Shaping a minibinder against an Enterococcus IrrE-like domain

A patch of beta strands and neighbouring loops is the surface to be covered on this target, the IrrE N-terminal-like domain-containing protein from Enterococcus. The binder is a helical miniprotein of 86 residues.

Target sequence: MEILRNRVIHLNWIEEEVEKVIKKCGTANPYEIAKAFDITISYHPLPKGHKGYSALHKRIRHIVLANNMTQNEMMAVLCHELGHSFLHPGINTTFFKDIASSSFESGVEYEANSFMFYLISKSIDINQFPSVYSFLNYINMPYSMEPYLENLIEGELQ

Starting binder: MSEELKKFLGIVKDFLERYAKVESEDIIKENGGDPLTEEDREYIKEELEEFLSEIAVALEESGVDEDIVKEIVKEGKKEAKRILSK

The two are predicted to dock like this:
């Protein structure tokens, strides 16, 4: 729980990890975060339905992004893969198909998505969008991800 | 070669190359800047094959067809030898 002078901010453990990363890097920009932690980013054509991969093997930190995404979608997928890098360091190699079309079958994918939305919220004010759905369109993510945004909306987009 | 295999193989080759680079730089630093020995190259090759094995498991767990994974392993082992023969 993080307490400020005139309000209480209750962070779950994922949000706390995002805050630690931002504090260490001095930025919420995911490209600058990757650079600060020596995470290599490369761009490849990926099979249909695949947006990114991450690998952590011993000291290798490498994120692959599909080269056919919009700039906003690419930023969001990078934030998701950073979630794996910071939350799941015991997983040596991570592959996934489509973060947007996969169900919430894996706890690690749920956690990486939660990391993604919280990190994005630190640089993009979600409350300035007409709706949660217009924000999801902005980052090219499906409306089924709306539940992730529930705790990030401070009373105006509900 | 299918387009799916080509794409996975491109990624796997990139992972192997970057892993070999990091291990090579670490060994050179530990050796005071001296070039890799043949023993060092053999060590790195074994590390690449272990990494490739882990990649293969991850691909199978992600639902990639077994025949594609087998070909990735075969081509990945060739790539590991290529990386360290130069």
């Amino acid at each position: 729980m993080e307490i400020l002078r005139n309000r209480v901010i209750h962070l779950n453990w994922i949000e706390e990890e995002v805050e630690k990363v931002i504090k260490k890097c001095g930025t919420a920009n995911p490209y600058e975060i990757a650079k600060a932690f020596d995470i290599t980013i490369s761009y490849h054509p990926l099979p249909k339905g695949h947006k990114g991969y991450s690998a952590l093997h011993k000291r290798i930190r490498h994120i692959v992004l599909a080269n056919n995404m919009t700039q906003n979608e690419m930023m969001a997928v990078l934030c998701h893969e950073l979630g794996h890098s910071f939350l799941h360091p015991g997983i040596n190699t991570t592959f996934f198909k489509d973060i947007a079309s996969s169900s919430f079958e894996s706890g690690v994918e749920y956690e990486a998505n939660s990391f993604m939305f919280y990190l994005i919220s630190k640089s993009i004010d979600i409350n300035q969008f007409p709706s949660v759905y217009s924000f999801l369109n902005y980052i090219n993510m499906p409306y089924s991800m709306e539940p992730y945004l529930e705790n990030l909306i401070e009373g105006e987009l509900q | 070669m299918s387009e799916e295999l080509k794409k996975f193989l491109g990624i796997v080759k990139d992972f192997l190359e970057r892993y070999a680079k990091v291990e090579s730089e670490d060994i050179i630093k530990e050796n005071g800047g001296d070039p890799l020995t043949e023993e060092d190259r053999e060590y790195i090759k074994e590390e690449l094959e272990e990494f490739l094995s882990e990649i293969a498991v991850a691909l199978e767990e992600s639902g990639v067809d077994e025949d594609i994974v087998k070909e990735i392993v075969k081509e990945g082992k060739k790539e590991a030898k290529r990386i360290l023969s130069k």

Every structure and every effect on binding described here is computed, not measured. Each mutant is made from the current lead, the best design so far, and compared with it. The first lead is the starting binder, which the prediction cannot place reliably on the target.

What does F8W/I11Y/F15S do in the binder's first helix?

Result: It comes out behind in the prediction. Two side chains grow, while a phenylalanine shrinks to a polar serine. Neither design has a dependable position on the target, so contacts cannot explain the difference.

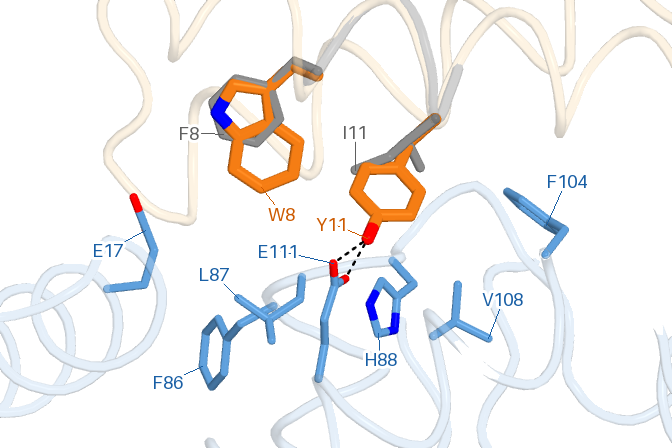
Binder mutations I11Y and F8W, with old side chains gray and new ones orange, near target F86, H88 and F104 in blue. The close-ups each come from a single predicted structure, whose polar contacts are dashed; only those that persist from model to model count as bonds in the text.

How does F15R/Y19F/E54Q fare?

Result: The prediction puts it behind the start. Helix 1 gains a positive charge and loses a hydroxyl, and helix 2 loses a negative charge. The binder's placement stays uncertain.

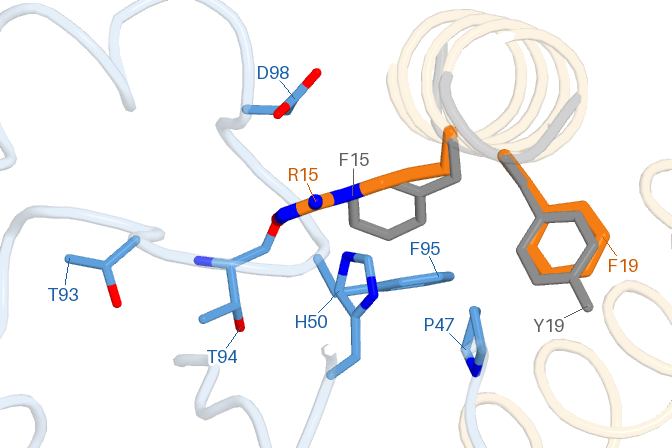
F15R and Y19F near target P47, H50 and F95.

What follows from F8I/I11H/F51Y?

Result: This mutant also comes out behind. Position 8 trades its ring for a branched side chain, and positions 11 and 51 acquire polar groups, without any clear docking arrangement emerging.

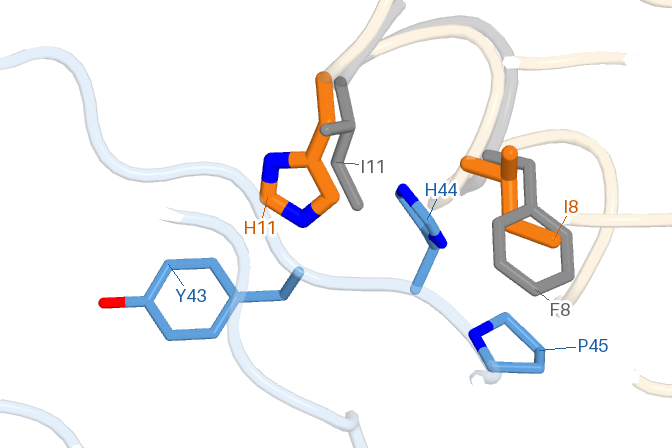
I11H and F8I beside target Y43, H44 and P45.

How does helix 1 respond to I11N/R18T/Y19L?

Result: The mutant falls behind in the prediction. An amide replaces a hydrophobic side chain, and two large residues become smaller. There are no trustworthy contacts to interpret.

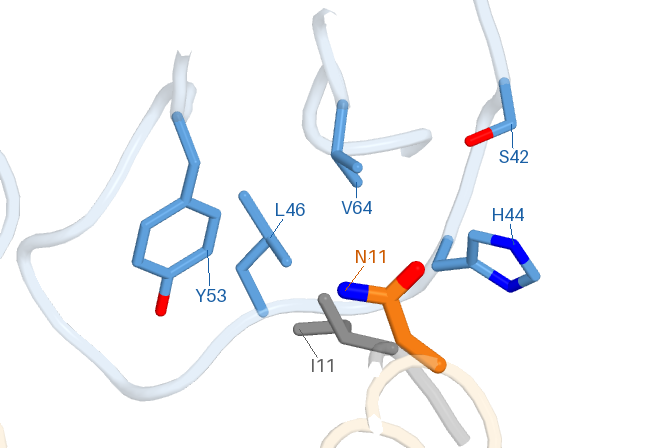
I11N among target S42, H44, L46, Y53 and V64.

What is the effect of F15R/F51N/E54N?

Result: It trails the start in the prediction. Two phenylalanines give way to polar residues and a glutamate becomes neutral. Losing hydrophobic surface may be costly, but the modelled complex is too uncertain to say.

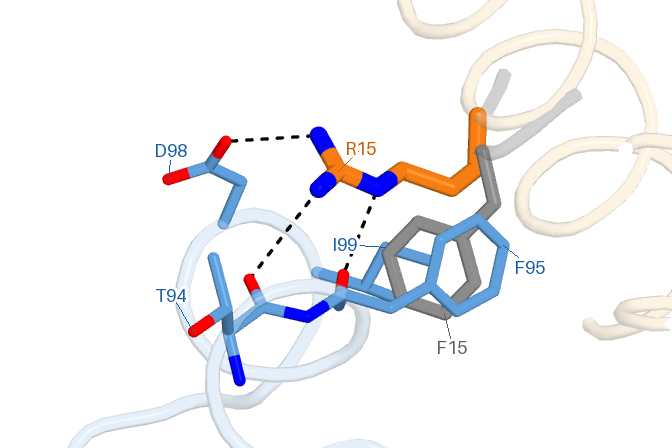
F15R near target T94, F95, D98 and I99.

Where does K7R/F8Y/F51N land?

Result: Behind the starting binder. Two conservative changes in helix 1 accompany the loss of a ring in helix 2, and the predicted placement remains unresolved.

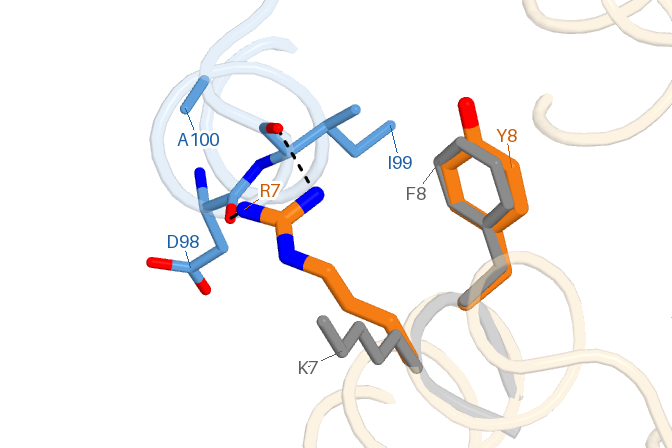
K7R and F8Y near target D98, I99 and A100.

What happens with V22T/F51M/S62Y?

Result: The prediction places it behind, and the start remains the lead. Position 22 becomes more polar, 51 more flexible and 62 bulkier, with no settled interface to show which matters.

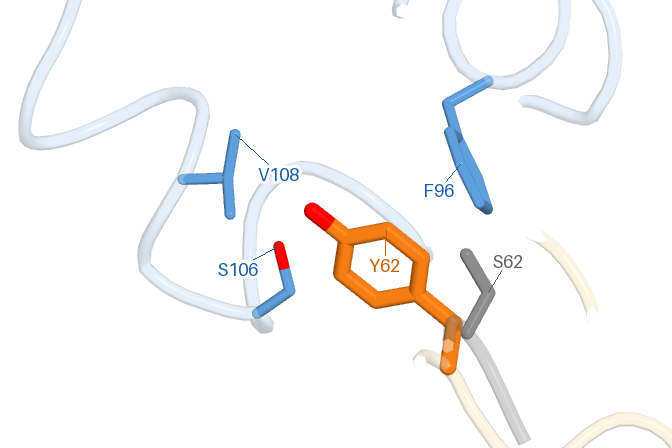
S62Y near target F96, S106 and V108.

How does V22I/D26Q/L59F compare?

Result: It comes out far ahead in the prediction and becomes the current lead. The binder now has a well-defined position. On helix 1, I22 rests against target I60 and Q26 grazes target R59, while F59 on helix 2 lies against target Y53 and F95. Larger hydrophobic side chains at two separate spots plausibly help anchor the helices, although the three mutations share the credit.

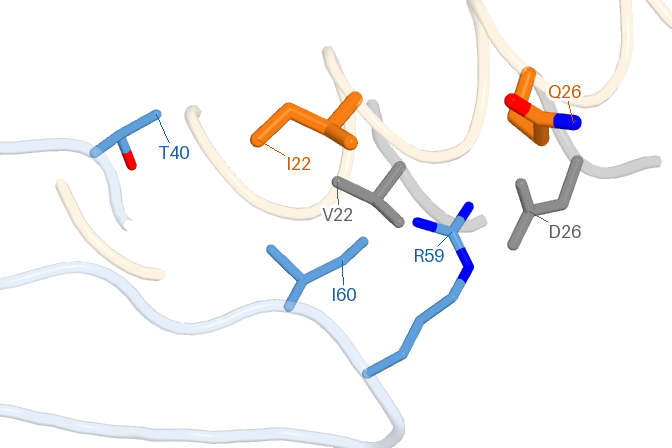
V22I and D26Q with target T40, R59 and I60.

What does R18H/Y19F/I68V do to this lead?

Result: The mutant drops far behind in the prediction. Binder H18 keeps the contact with target H62 and adds T40. Without its hydroxyl, binder residue 19 still meets target I60 but loses H57. Position 68, in helix 3, has no lasting target contact in either form. Elsewhere, binder E47 loses a backbone hydrogen bond to target H57, and binder F15 and F59 part from target S54 and Y53, respectively. No single mutation can be blamed.

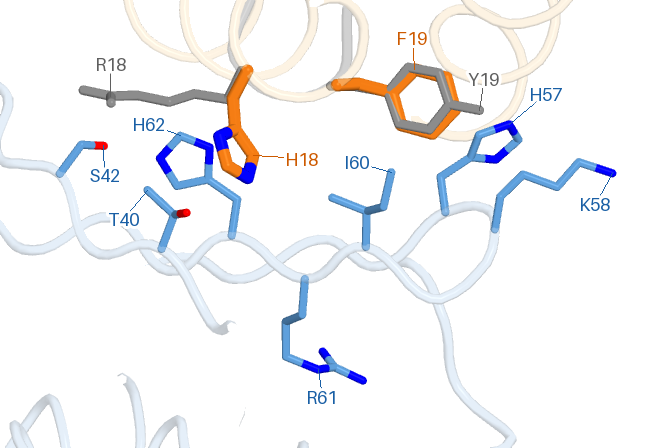
R18H and Y19F with target T40, H57, I60 and H62.

What comes of K7I/I22W/E50W?

Result: It comes out far behind, and the binder can no longer be placed reliably. In the lead, binder K7 lies along target P45, L46 and P47, binder I22 meets target I60, and binder E50 meets target H57. Two tryptophans may be more bulk than this interface can accommodate.

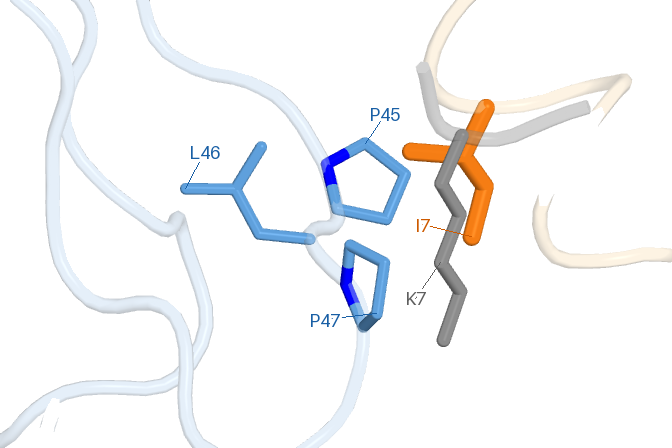
K7I beside target P45, L46 and P47.

How does the design take F8M/R18S/E50Q?

Result: The prediction has it behind the lead. Binder F8 sat against target P47 and H50, whereas M8 only brushes target P47 and Y53. The short S18 hardly reaches target T40 and H62, while Q50 stays against target H57. Binder I11 picks up target H44, but binder F15 loses target Y53 and S54, and binder E47 loses its salt bridge to target K58. Thinner packing along helix 1 is a likely contributor.

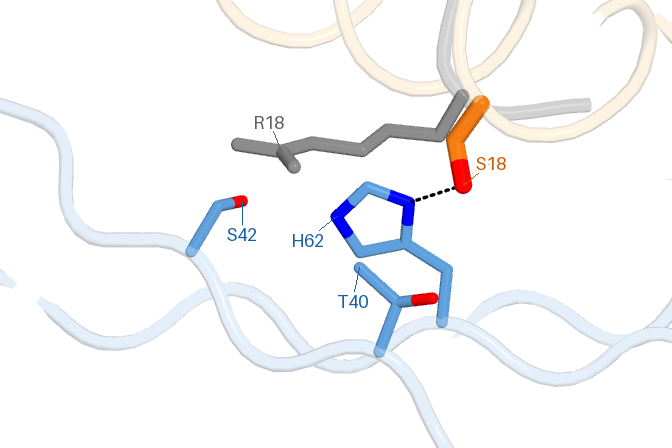
R18S with target T40, S42 and H62.

What does Y19F/E47R/F51Y bring?

Result: This mutant lands far behind in the prediction, with no dependable placement. All three original residues surround target H57. Binder Y19 and F51 press against it, also reaching target I60 and A55 respectively, and binder E47 hydrogen-bonds to it while forming a salt bridge with target K58. An arginine would be expected to repel that lysine, though the two hydroxyl changes may matter as well.

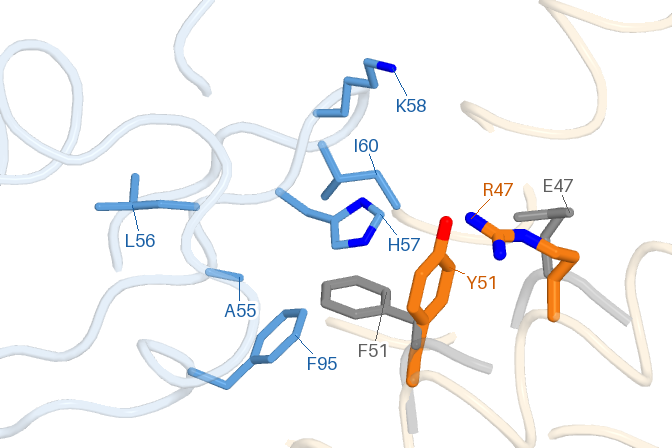
F51Y and E47R with target A55, L56, H57 and K58.

Where does R18K/E50S/F59Y stand?

Result: Far behind the lead in the prediction. Binder K18 still meets target H62, Y59 keeps target Y53 and F95, and Q26 settles against target R59. However, binder S50 no longer holds target H57, and the backbone hydrogen bond from binder E47 to that histidine disappears. These modest shifts do not readily explain so large a drop.

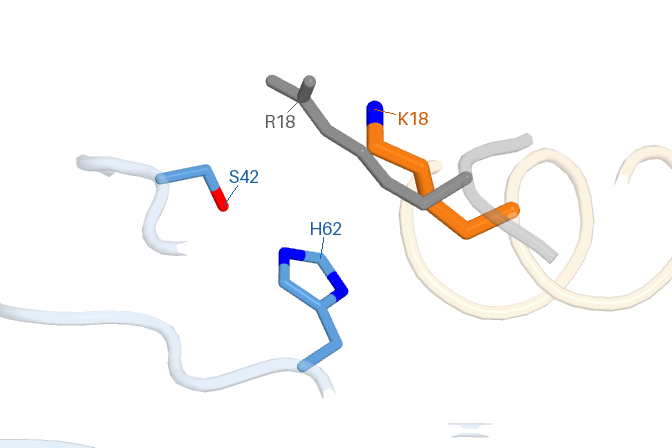
R18K beside target S42 and H62.

What is the outcome of F8W/F15Y/E54W?

Result: It comes out far behind, and its predicted position becomes uncertain. In the lead, binder F15 sits among target Y53, S54, A55, H62 and V64, binder F8 covers target P47 and H50, and binder E54 hydrogen-bonds to target H57. Enlarging all three may crowd the interface, and it removes the carboxylate at 54.

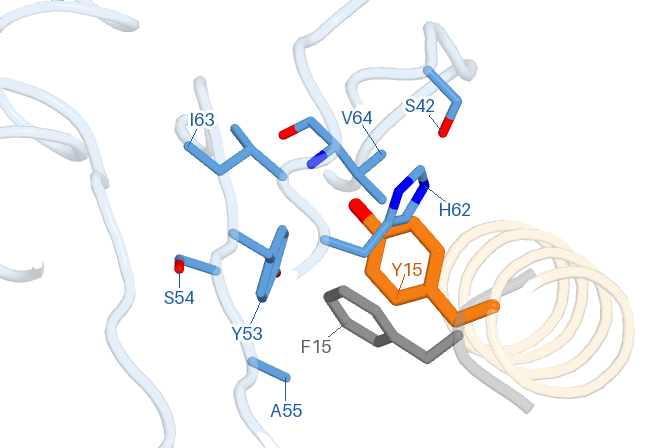
F15Y overlaid on the earlier pose, among target Y53, A55, H62 and V64.

How does K7I/F15I/R18H fare?

Result: The prediction puts it ahead, and all three mutations are carried forward. Binder I7 keeps target P45 and L46 but not P47. The smaller I15 touches only target H62 and V64, and binder H18 spans target T40 and H62. Binder I11 gains target H44 and binder F51 gains target L56, so more compact side chains may let the helices sit better on the strands.

Binder E47 loses its backbone hydrogen bond to target H57, and binder F59 leaves target Y53, so these losses can be tolerated. K7I and R18H each appeared in a mutant that fell far behind, which suggests that their companions caused those setbacks.

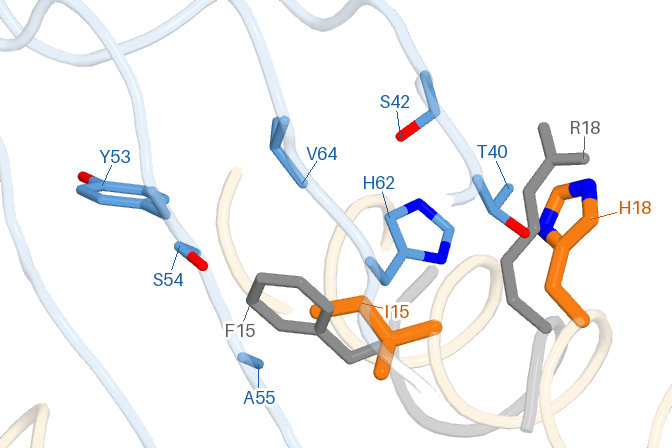
F15I and R18H with target T40, Y53, H62 and V64.

What happens with G10P/E23Y/A58S?

Result: It falls far behind the current lead in the prediction. Binder P10, like the glycine, only skims target H44. Binder Y23 lies against target H57 and I60 but gives up the glutamate's salt bridge to target R59. Binder residue 58 exchanges contact with target T93 for a hydrogen bond to target Y53. Along helix 1, F8, H18 and Y19 gain contacts while I7 and I11 lose some. The missing charge pair may outweigh the gains.

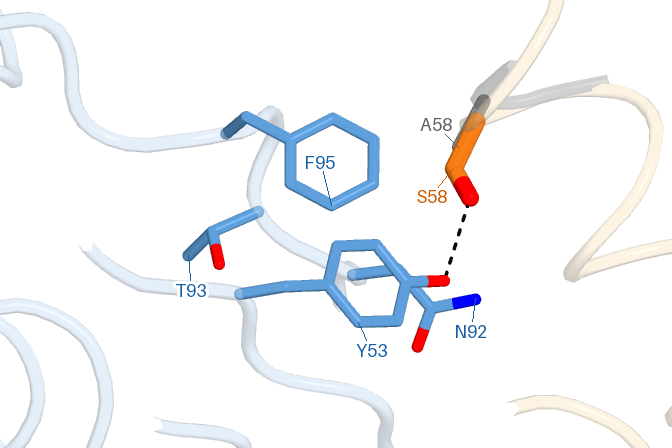
A58S with target Y53, N92, T93 and F95.

What does I22V/Q26D/E50H do?

Result: The mutant comes out behind in the prediction. Positions 22 and 26 return to their starting residues, with V22 still on target I60 and D26 forming a salt bridge to target R59. Binder H18 gains hydrogen bonds to target T40 and H62. Yet the new histidine at binder position 50 scarcely meets target H57, and binder I11 and A58 lose target Y53 and T93, respectively. The added polar contacts apparently fail to make up for looser packing.

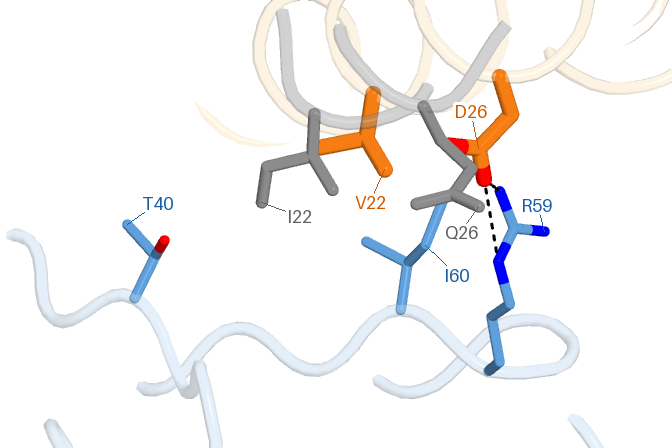
I22V and Q26D with target T40, R59 and I60.

How does G10P/A58S/S62M compare?

Result: It comes out ahead in the prediction and takes the lead. Binder S62 made a backbone hydrogen bond to target K97, whereas M62 nestles against target P47, H50 and F95, whose rings suit a flexible hydrophobic side chain. Binder S58 hydrogen-bonds to target Y53 while keeping target T93, and P10 still only skims target H44. Binder F59 regains target Y53, although I7 and I11 shed some contacts.

G10P/A58S fell far behind on the same lead when paired with E23Y. The contrast points to the value of adding M62, keeping E23, or both.

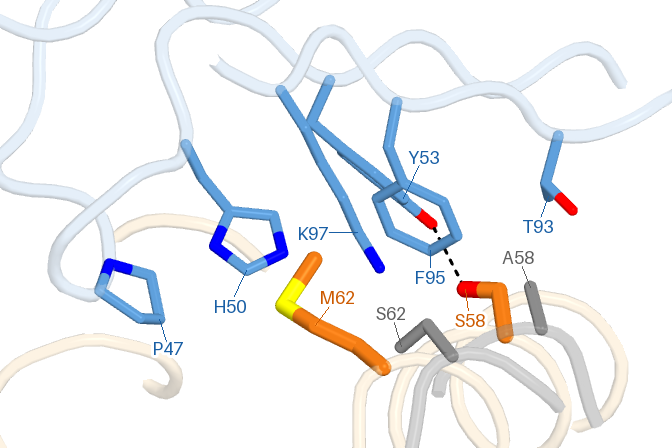
S62M and A58S with target P47, H50, Y53, T93 and F95.

This last mutant is the best design overall. It carries K7I/G10P/F15I/R18H/V22I/D26Q/A58S/L59F/S62M and comes out far ahead of the start, with a confidently predicted interface.

Final binder: MSEELKIFLPIVKDILEHYAKIESEQIIKENGGDPLTEEDREYIKEELEEFLSEIAVSFEEMGVDEDIVKEIVKEGKKEAKRILSK

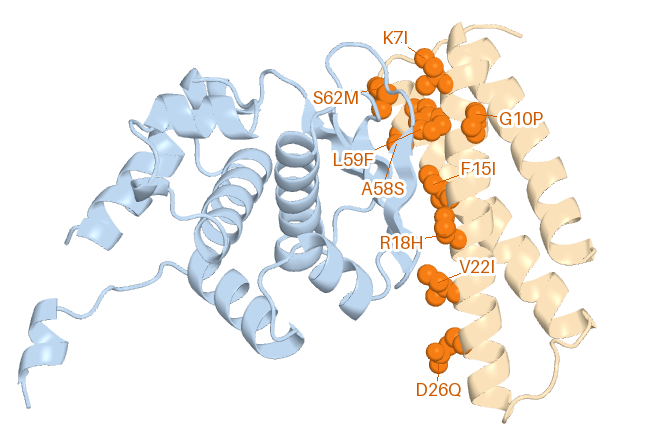
The final complex, with the target pale blue, the binder pale orange and side chains that differ from the start as orange spheres.

For this target, the predictions favor two helices that combine hydrophobic packing with well-placed polar groups. On helix 1, they favor medium-sized branched side chains: I11 against target H44 and V64, I15 against target Y53 and H62, and I22 against target I60. Rings complete that face, with binder F8 on target P47 and binder H18 on target T40 and H62. On helix 2, the favored combination has a small hydroxyl at 58 and a phenylalanine at 59 for target Y53, plus a methionine at 62 for target P47, H50 and F95.

The predictions also favor keeping binder Y19, E47, E50, F51 and E54 around target H57, with the acidic E47 and E23 facing target K58 and R59. They disfavor mutants that remove or reverse these charges, put tryptophans into the interface, or cut positions 18 and 50 down to serine. Because the mutations always came in groups, these preferences are firmer for the combinations than for any one residue.